The target was a PPC domain-containing protein with this sequence: MREVELGDGDRRVLVVVVDKGEDAVAAVNEVAQRHDIRGARVTAVGGFASADLGYFEREKRDYRTIPVREQVEVLSLLGDIAENEGKPALHVHAVLGRRDGSTVGGHLLHGEVWPTLEVIISEVGASLAKRVDQETGLALLAGTTAP

The starting design was a 94-residue minibinder: SVLEKFSKLSKEGYKGAGYIKLEGKEAEDFFNFLKKEGLISKKLKLNKSKELIVNFAIDEDGNVSELDLIKFIPQIILSKKELKKFNKYIKKYQ

This is the structural model for those sequences.
């Protein structure tokens, strides 16, 4: 992957090009950690050779895995980066387009990039924080960590 | 073992972001290793599906620079300190 940093302070914009064969989620998490991104929105377009999506099952408090074992268009990749227990953490959902034009979507667990993924990470001007929700066990966005 | 897989990737000059999907005994063994070595909380339990999706990155120096356990609620991400310790174990296979 390659990135370009624009802006300064807490309003940085990172343009990240993820290379074919790399994993989308791992790449964004690595960039976020290396650049100390604590509060940002994430968008992307591109392609995957394969992916796993998750659907949160309320009664099991766990993700059901939805495998995608075909080349897909990344029609939508939307998420945020927030602090979870002192560390940047990506939360991202995707809508993936199949060859026949049908779609499948969910929480993105991983996605093998092919031929490219073009990611924009935009800081929101504050640190964001997640807190574990007692009902679901999920780390949900709770607010800012600014003074 | 998972440590052997990471050591092989490093020795072969792999750079970038990837993932490993672990199931059953291999997932249990790796998860228990991480707990035993203090790399993740000892209070954590592996999901009933006994699956781990391990997202990782390897930097220009051949070190694991990101290690995340996906399909956990909440998601588990190793800190820089924990990664430094993890990398010491990988080097033992070199």
């Amino acid at each position: 992957m390659r990135e370009v940093e624009l802006g300064d302070g807490d309003r940085r914009v990172l343009v990240v090009v993820v290379d074919k064969g790399e994993d989308a989620v791992a790449a964004v998490n690595e960039v976020a950690q290396r650049h100390d991104i604590r509060g940002a929105r994430v968008t992307a377009v591109g392609g995957f050779a394969s992916a796993d999506l998750g659907y949160f099952e309320r009664e099991k408090r766990d993700y059901r895995t939805i495998p995608v074992r075909e080349q897909v268009e990344v029609l939508s990749l939307l998420g945020d980066i927030a602090e979870n227990e002192g560390k940047p953490a990506l939360h991202v959902h995707a809508v993936l387009g199949r060859r026949d034009g049908s779609t499948v979507g969910g929480h993105l667990l991983h996605g093998e990039v092919w031929p490219t993924l073009e990611v924009i990470i935009s800081e929101v001007g504050a640190s964001l924080a997640k807190r574990v929700d007692q009902e679901t066990g999920l780390a949900l966005l709770a607010g800012t960590t600014a003074p | 073992s998972v440590l052997e897989k990471f050591s092989k990737l490093s020795k072969e000059g792999y750079k970038g972001a990837g993932y490993i999907k672990l199931e059953g005994k291999e997932a249990e063994d790796f998860f228990n290793f991480l707990k035993k070595e203090g790399l993740i909380s000892k209070k954590l339990k592996l999901n009933k599906s006994k699956e781990l999706i391990v997202n990782f990155a390897i930097d220009e120096d051949g070190n694991v620079s990101e290690l995340d356990l996906i399909k956990f609620i909440p998601q588990i991400i190793l800190s820089k300190k924990e990664l430094k310790k993890f990398n010491k174990y990988i080097k033992k296979y070199q």

The site centered on the target's G21, E22 and D23 loop and the following helix, which presented A26, A27, N29, E30 and Q33. Target M1, L109 and H110 also contributed, as did the stretches from N84 to L90 and from V132 to A139. The binder met this surface with three strands: A17, Y19 and K21 on the first, I53, N55 and A57 on the second, and E66, D68 and I70 on the third. A loop after them added K71, I73 and I77.

All structures and binding changes here were predicted by computation, and none was observed experimentally. Every mutation was in the binder, and each trial was built on the running best.

## Trial 1: E66F

Predicted binding strength for the E66F variant was higher than for the starting design. On the third strand, the glutamate had rested against target N29 and E30. Phenylalanine kept both contacts and reached target Q33 too. It plausibly helped by covering more of the helix while removing a negative charge beside E30. E66F was carried forward.

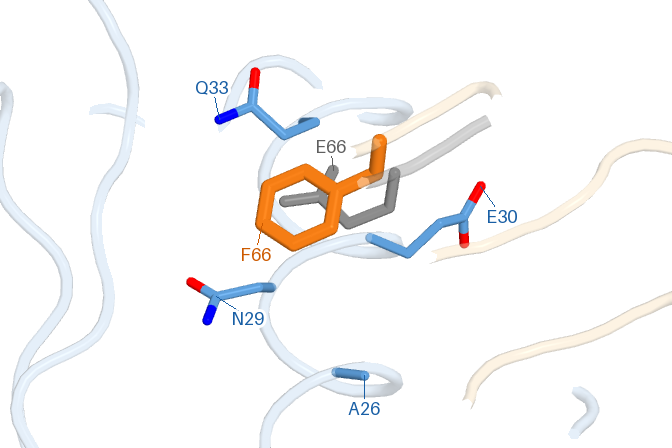
E66F with target A26, N29, E30 and Q33, showing the old side chain in gray, the new one in orange and target residues in blue. The close-ups each come from a single predicted structure, whose polar contacts are dashed; the text counts only contacts that most of the models share.

## Trial 2: Y19H

Binding-wise, the Y19H variant was essentially unchanged in the model. The first-strand tyrosine lay against target D23 and H110, and histidine did likewise while hydrogen bonding to both. Polar groups give up water to form such bonds, which may explain the lack of a net gain. Y19 stayed.

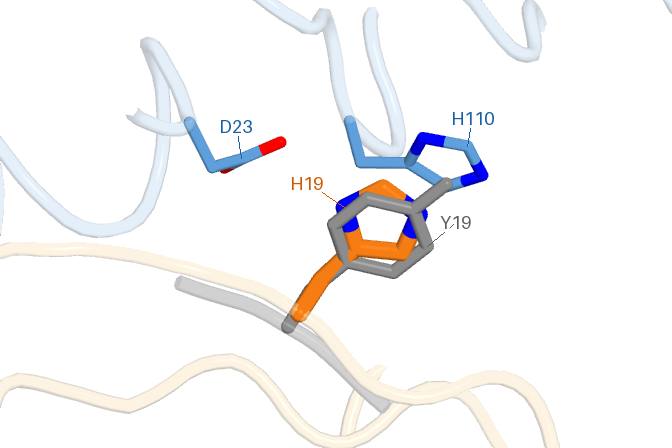
Y19H with target D23 and H110.

## Trial 3: P74I

Relative to the running best, P74I was predicted to bind worse. The loop proline had leaned on target V132, whereas the variant could not be placed reliably on the target. Proline restricts the backbone and may have held the loop in a useful shape, so its value need not have come from contact alone. P74 was retained.

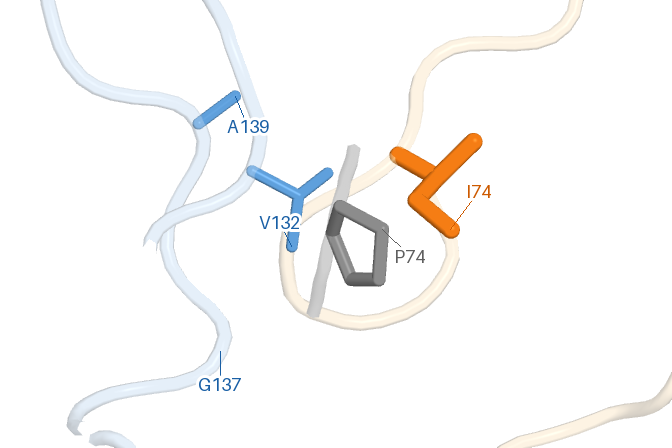
P74I with target V132, G137 and A139.

## Trial 4: A57E

The computed effect of A57E on binding was strongly unfavorable. The second-strand alanine had sat against target E30, and with glutamate there was no dependable bound arrangement to inspect. Repulsion between two neighboring carboxylates was the likeliest cause. The mutation was dropped.

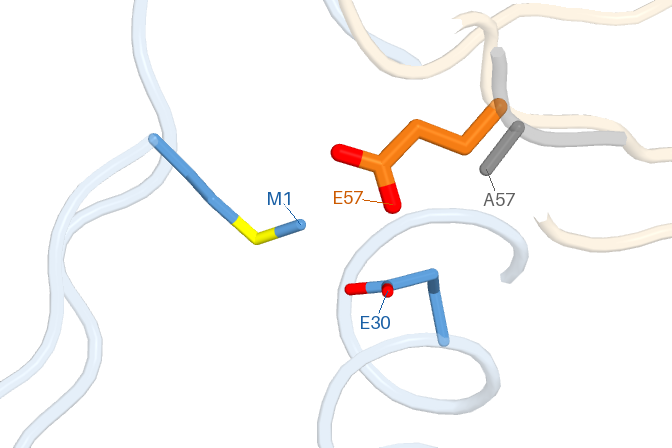
A57E with target M1 and E30.

## Trial 5: D68L

Modelled binding strength for D68L was lower than for the running best. The third-strand aspartate, hydrogen bonded to target N29 in the starting design, only grazed it by this stage. The leucine variant's placement was uncertain, so contacts could not explain the loss, although a branched side chain may have fitted poorly. D68L was discarded.

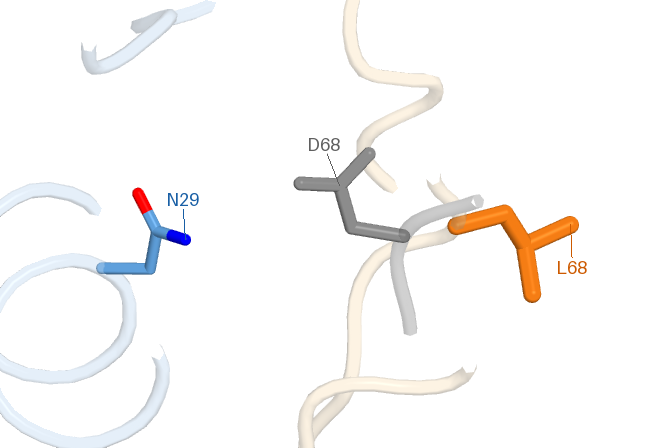
D68L with target N29.

## Trial 6: S49G

In predicted binding, the S49G variant was about the same. The loop serine had brushed target D62. Glycine made no lasting contact, but neighboring binder K50 gained a salt bridge to that aspartate. This looked like an even exchange of peripheral interactions, and the running best stood.

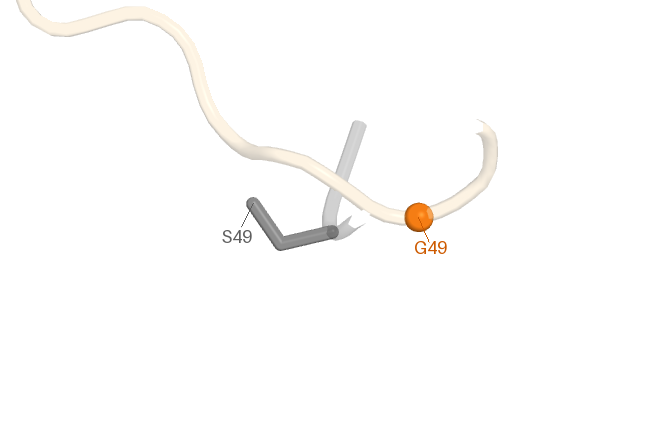
S49G, with the old binder laid onto the new pose and no target residue close enough to draw.

## Trial 7: I53L

Compared with the running best, I53L was expected to bind about equally well. The second-strand isoleucine had packed against target L109 and H110, while leucine only skimmed L109. Binder A17 gained packing with target E22, and binder K21 lost both its salt bridge to target D52 and its proximity to the like-charged target R69. These changes may have cancelled out. I53 stayed.

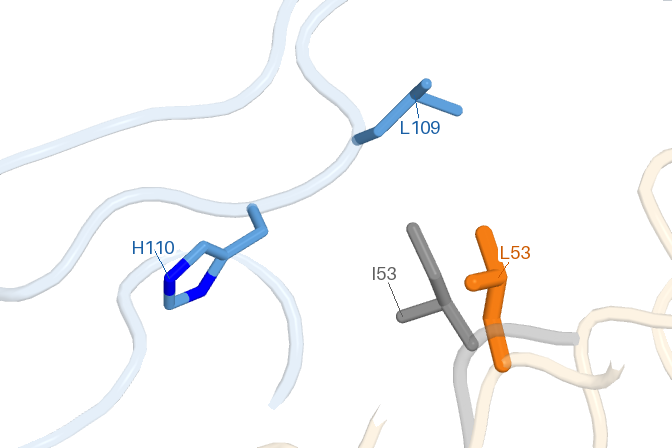
I53L with target L109 and H110.

## Trial 8: S79Q

S79Q had an unfavorable effect on computed binding. The longer glutamine settled against target K87, which the loop serine had hardly reached. However, binder P74 came off target V132, and binder I77 came off target A89. One closer contact apparently cost more useful hydrophobic packing elsewhere in the loop, and S79 was kept.

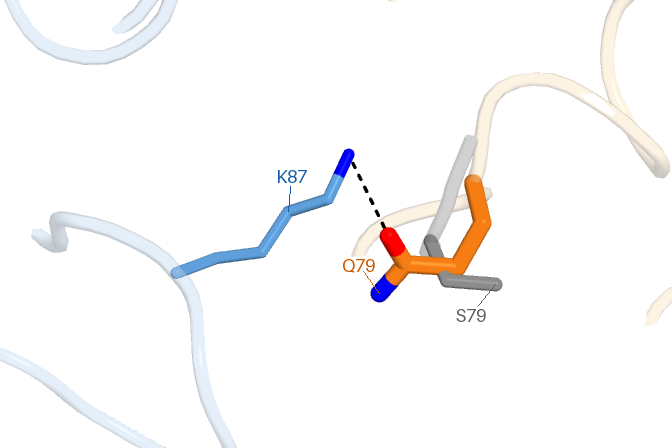
S79Q with target K87.

## Trial 9: G18R

Predicted binding strength for G18R was roughly level with the running best. The first-strand glycine made glancing contact with target D23 and A26. Arginine added only a light touch on target G21 and formed no salt bridge, despite the nearby acid, while binder P74 lost contact with target V132. G18R was not adopted.

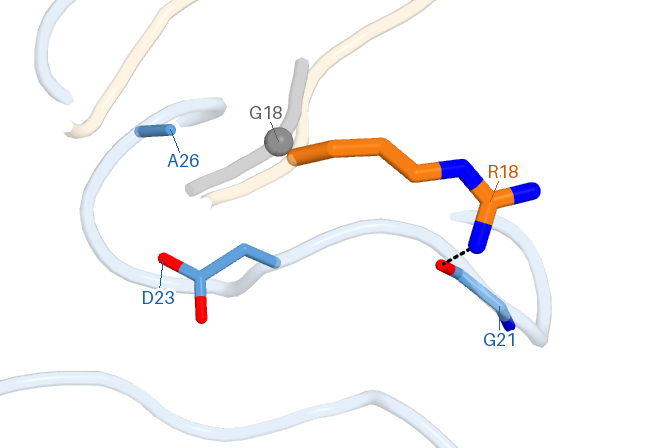
G18R with target G21, D23 and A26.

## Trial 10: Y14W, A57Y and D68M

Binding-wise, the variant combining Y14W, A57Y and D68M was predicted to be greatly improved. On the second strand, Y57 kept alanine's contact with target E30 and extended to target M1. On the third, M68 packed against target N29, which aspartate had only grazed. Neither aromatic residue at loop position 14 held a stable contact. Binder N55 gained a hydrogen bond to the backbone of target L109, and binder K71 traded its hydrogen bond with target T65 for a salt bridge with target D62.

Broader, uncharged packing against the helix was a reasonable explanation, but no single mutation could be credited. The result did suggest that A57E had suffered from charge more than size, and D68L from shape more than hydrophobicity. All three mutations were carried forward.

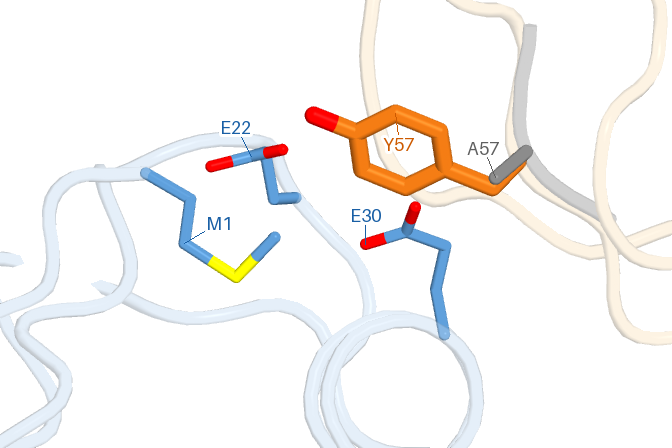
A57Y with target M1, E22 and E30.

## Trial 11: A17E

Relative to the running best, A17E was predicted to bind far worse. The first-strand alanine used its backbone to hydrogen bond with target E22 and the backbone of D23, and nestled against target D23, A26 and A27. Glutamate left no trustworthy model of the complex. A larger, negative side chain probably suited neither the tight space nor its acidic rim. A17 stayed.

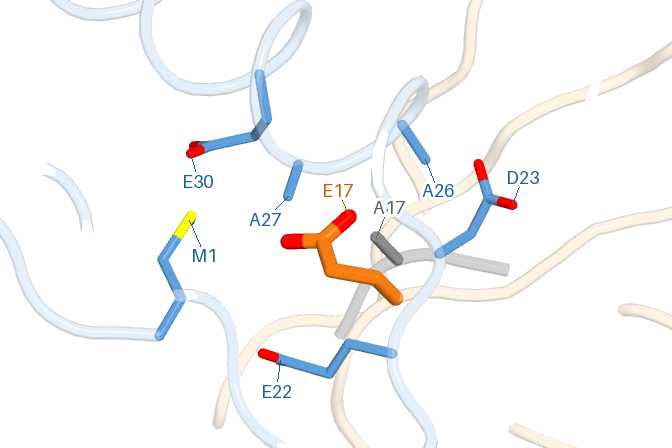
A17E with target M1, E22, D23, A26, A27 and E30.

## Trial 12: K71A

The modelled effect of K71A on binding was unfavorable. The loop lysine had formed a salt bridge with target D62, and both packed against target Y63 and hydrogen bonded to its backbone. Alanine kept none of this, and the binder shifted. Binder N55 and I77 gained contacts with target N29 and Q33, respectively, while binder K21 left target D52 and R69, and binder I53 left target H110. The lysine seemed to tether this arrangement, and it was retained.

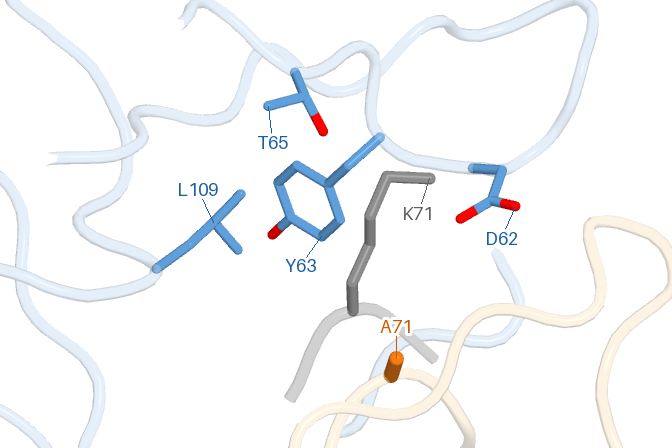
K71A with target D62, Y63, T65 and L109.

## Trial 13: F72Y

Computed binding strength for F72Y was higher than for the running best. Neither ring at this loop position touched the target consistently, and the only contact change was that binder M68 stopped packing on target N29. The contacts did not explain the gain, though the added hydroxyl might have influenced the loop itself. F72Y was carried forward.

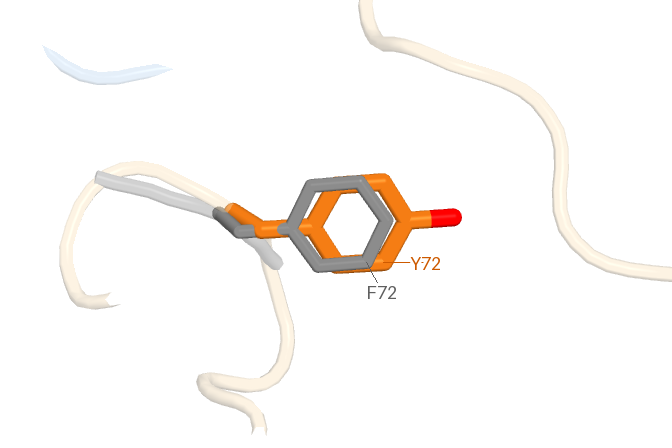
F72Y, with no target residue close enough to draw.

## Trial 14: G16K

In predicted binding, the G16K variant was severely impaired. Like the loop glycine, lysine merely brushed target E22, forming no salt bridge. Meanwhile, binder A17 lost packing with target D23, binder N55 lost its hydrogen bond to target L109, and binder F66 lost packing with target A26. Glycine may have allowed a backbone shape that seated the adjoining strand. G16 stayed.

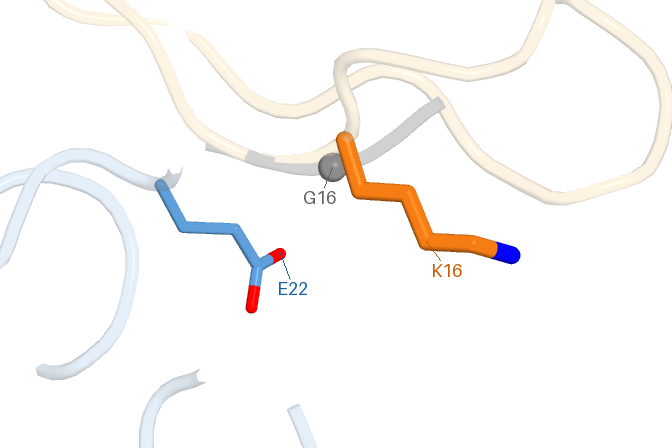
G16K with target E22.

## Trial 15: I73N

Against the running best, I73N was expected to bind better. The loop isoleucine had packed on target F56, D62, Y63, G137 and L138, whereas asparagine lightly touched target N84, V132, G137 and A139. The binder shifted, bringing its W14 onto target G21 and E22 and its N55 into a hydrogen bond with target N29. Binder A17 lost packing with target D23, and binder K21 moved away from target D52 and R69.

Because the mutated position itself gave up packing, the benefit probably came from reseating the whole binder. I73N was carried forward.

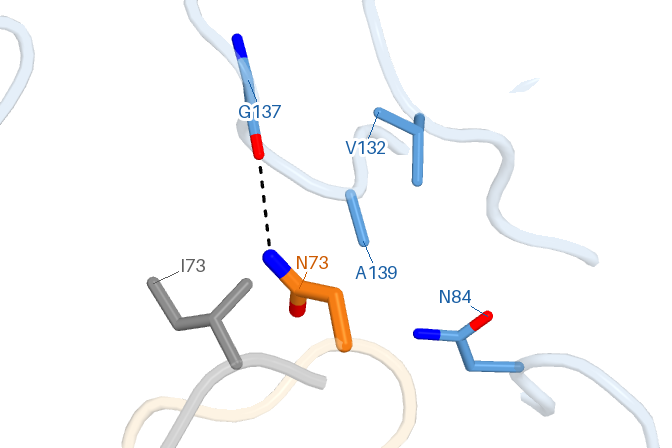
I73N with target N84, V132, G137 and A139, the old binder laid onto the new pose.

## Trial 16: N55L

N55L had an unfavorable predicted effect on binding. The second-strand asparagine had rested on target A26 and hydrogen bonded to target N29. Leucine packed on target V25 and A26 but could not supply that bond. Binder K21 returned toward target D52 and R69, and binder I53 regained target H110, while binder Q75 lost its backbone hydrogen bond to target K87. The added contacts apparently did not repay the lost hydrogen bonds. N55 was kept.

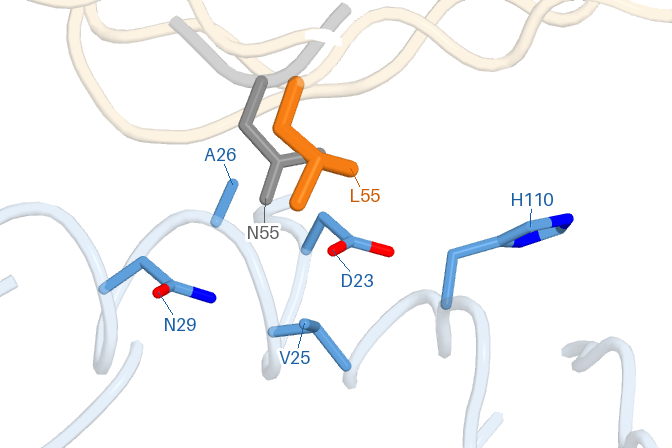
N55L with target D23, V25, A26, N29 and H110.

## Trial 17: G16P, F66P and P74A

With G16P, F66P and P74A together, modelled binding strength was far lower than for the running best. In the loops, P16 packed more closely on target E22 than glycine had, but A74 lost proline's contacts with target N84 and E85. On the third strand, P66 gave up the ring's packing on target N29, E30 and Q33. The binder moved and its W14 left target G21 and E22, although binder Y19 gained a hydrogen bond to target H110 and binder K21 again approached target D52 and R69.

Proline lacks a backbone amide hydrogen and often disrupts strands, making F66P a suspect. Still, positions 16 and 74 had each been sensitive alone, so the blame could not be divided. None of the three was kept.

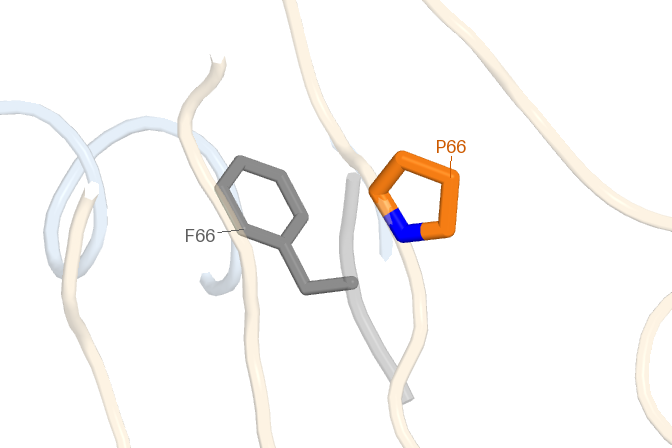
F66P, with the old binder laid onto the new pose and no target residue close enough to draw.

## Trial 18: A17D

Binding-wise, the A17D variant was predicted to be heavily impaired. Alanine had held its backbone hydrogen bonds with target E22 and D23 while fitting against target E22, A26 and A27. With aspartate, no convincing bound position emerged. Being shorter than glutamate did not rescue it, which again pointed to repulsion, crowding or both at this first-strand position. A17D was rejected.

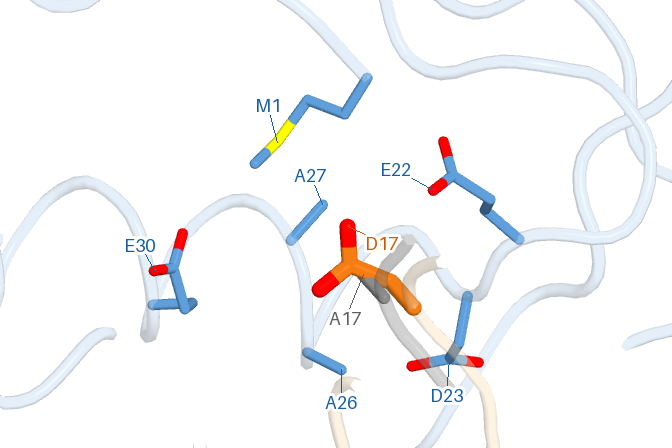
A17D with target M1, E22, D23, A26, A27 and E30.

## The overall best and what the target favored

The overall best carried Y14W, A57Y, E66F, D68M, F72Y and I73N. It was predicted to bind far better than the starting design, with a confidently modelled interface.

Its sequence was: SVLEKFSKLSKEGWKGAGYIKLEGKEAEDFFNFLKKEGLISKKLKLNKSKELIVNFYIDEDGNVSFLMLIKYNPQIILSKKELKKFNKYIKKYQ

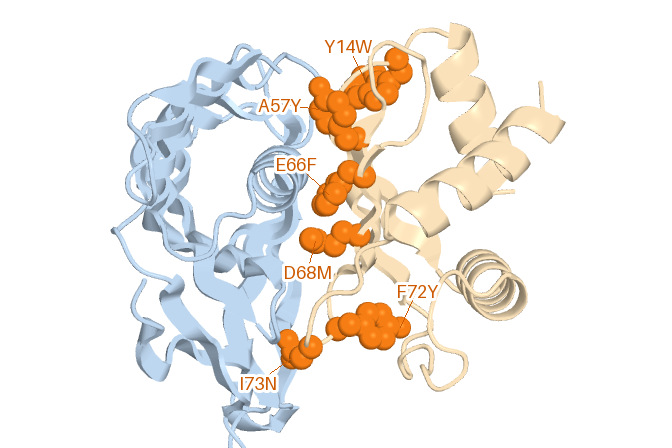
The whole final complex, with the target in pale blue, the binder in pale orange and side chains that differ from the start as orange spheres.

The predictions favored a close backbone approach to the target's acidic E22 and D23 loop, with glycine at binder position 16 and a small alanine at 17. Binder W14 and Y19 flanked this anchor, covering target G21 and E22, and target D23 and H110, respectively. Histidine served about equally well at 19.

Along the target helix, they favored large, uncharged side chains: binder F66 across target N29, E30 and Q33, binder Y57 on target M1 and E30, and binder M68 on target N29. W14, Y57 and M68 were supported only as a group. Binder position 55 did better with asparagine, a hydrogen bonding partner for target N29, than with leucine.

In the loop after the binder's third strand, the preferred residues were K71 (tested before the binder reseated), Y72, a polar N73, a rigid P74 and a small S79. Here P74 met target N84 and E85, the Q75 backbone bonded to target K87, and the hydrophobic I77 lay against target Q33 and K87.

The predictions argued against acids at binder positions 17, 57 and 66, where they faced the target's own carboxylates, and against lysine at 16, leucine at 55 or 68, and loss of the proline at 74. Overall, they favored small residues where the backbones met and broad, neutral packing beside the target's acidic helix.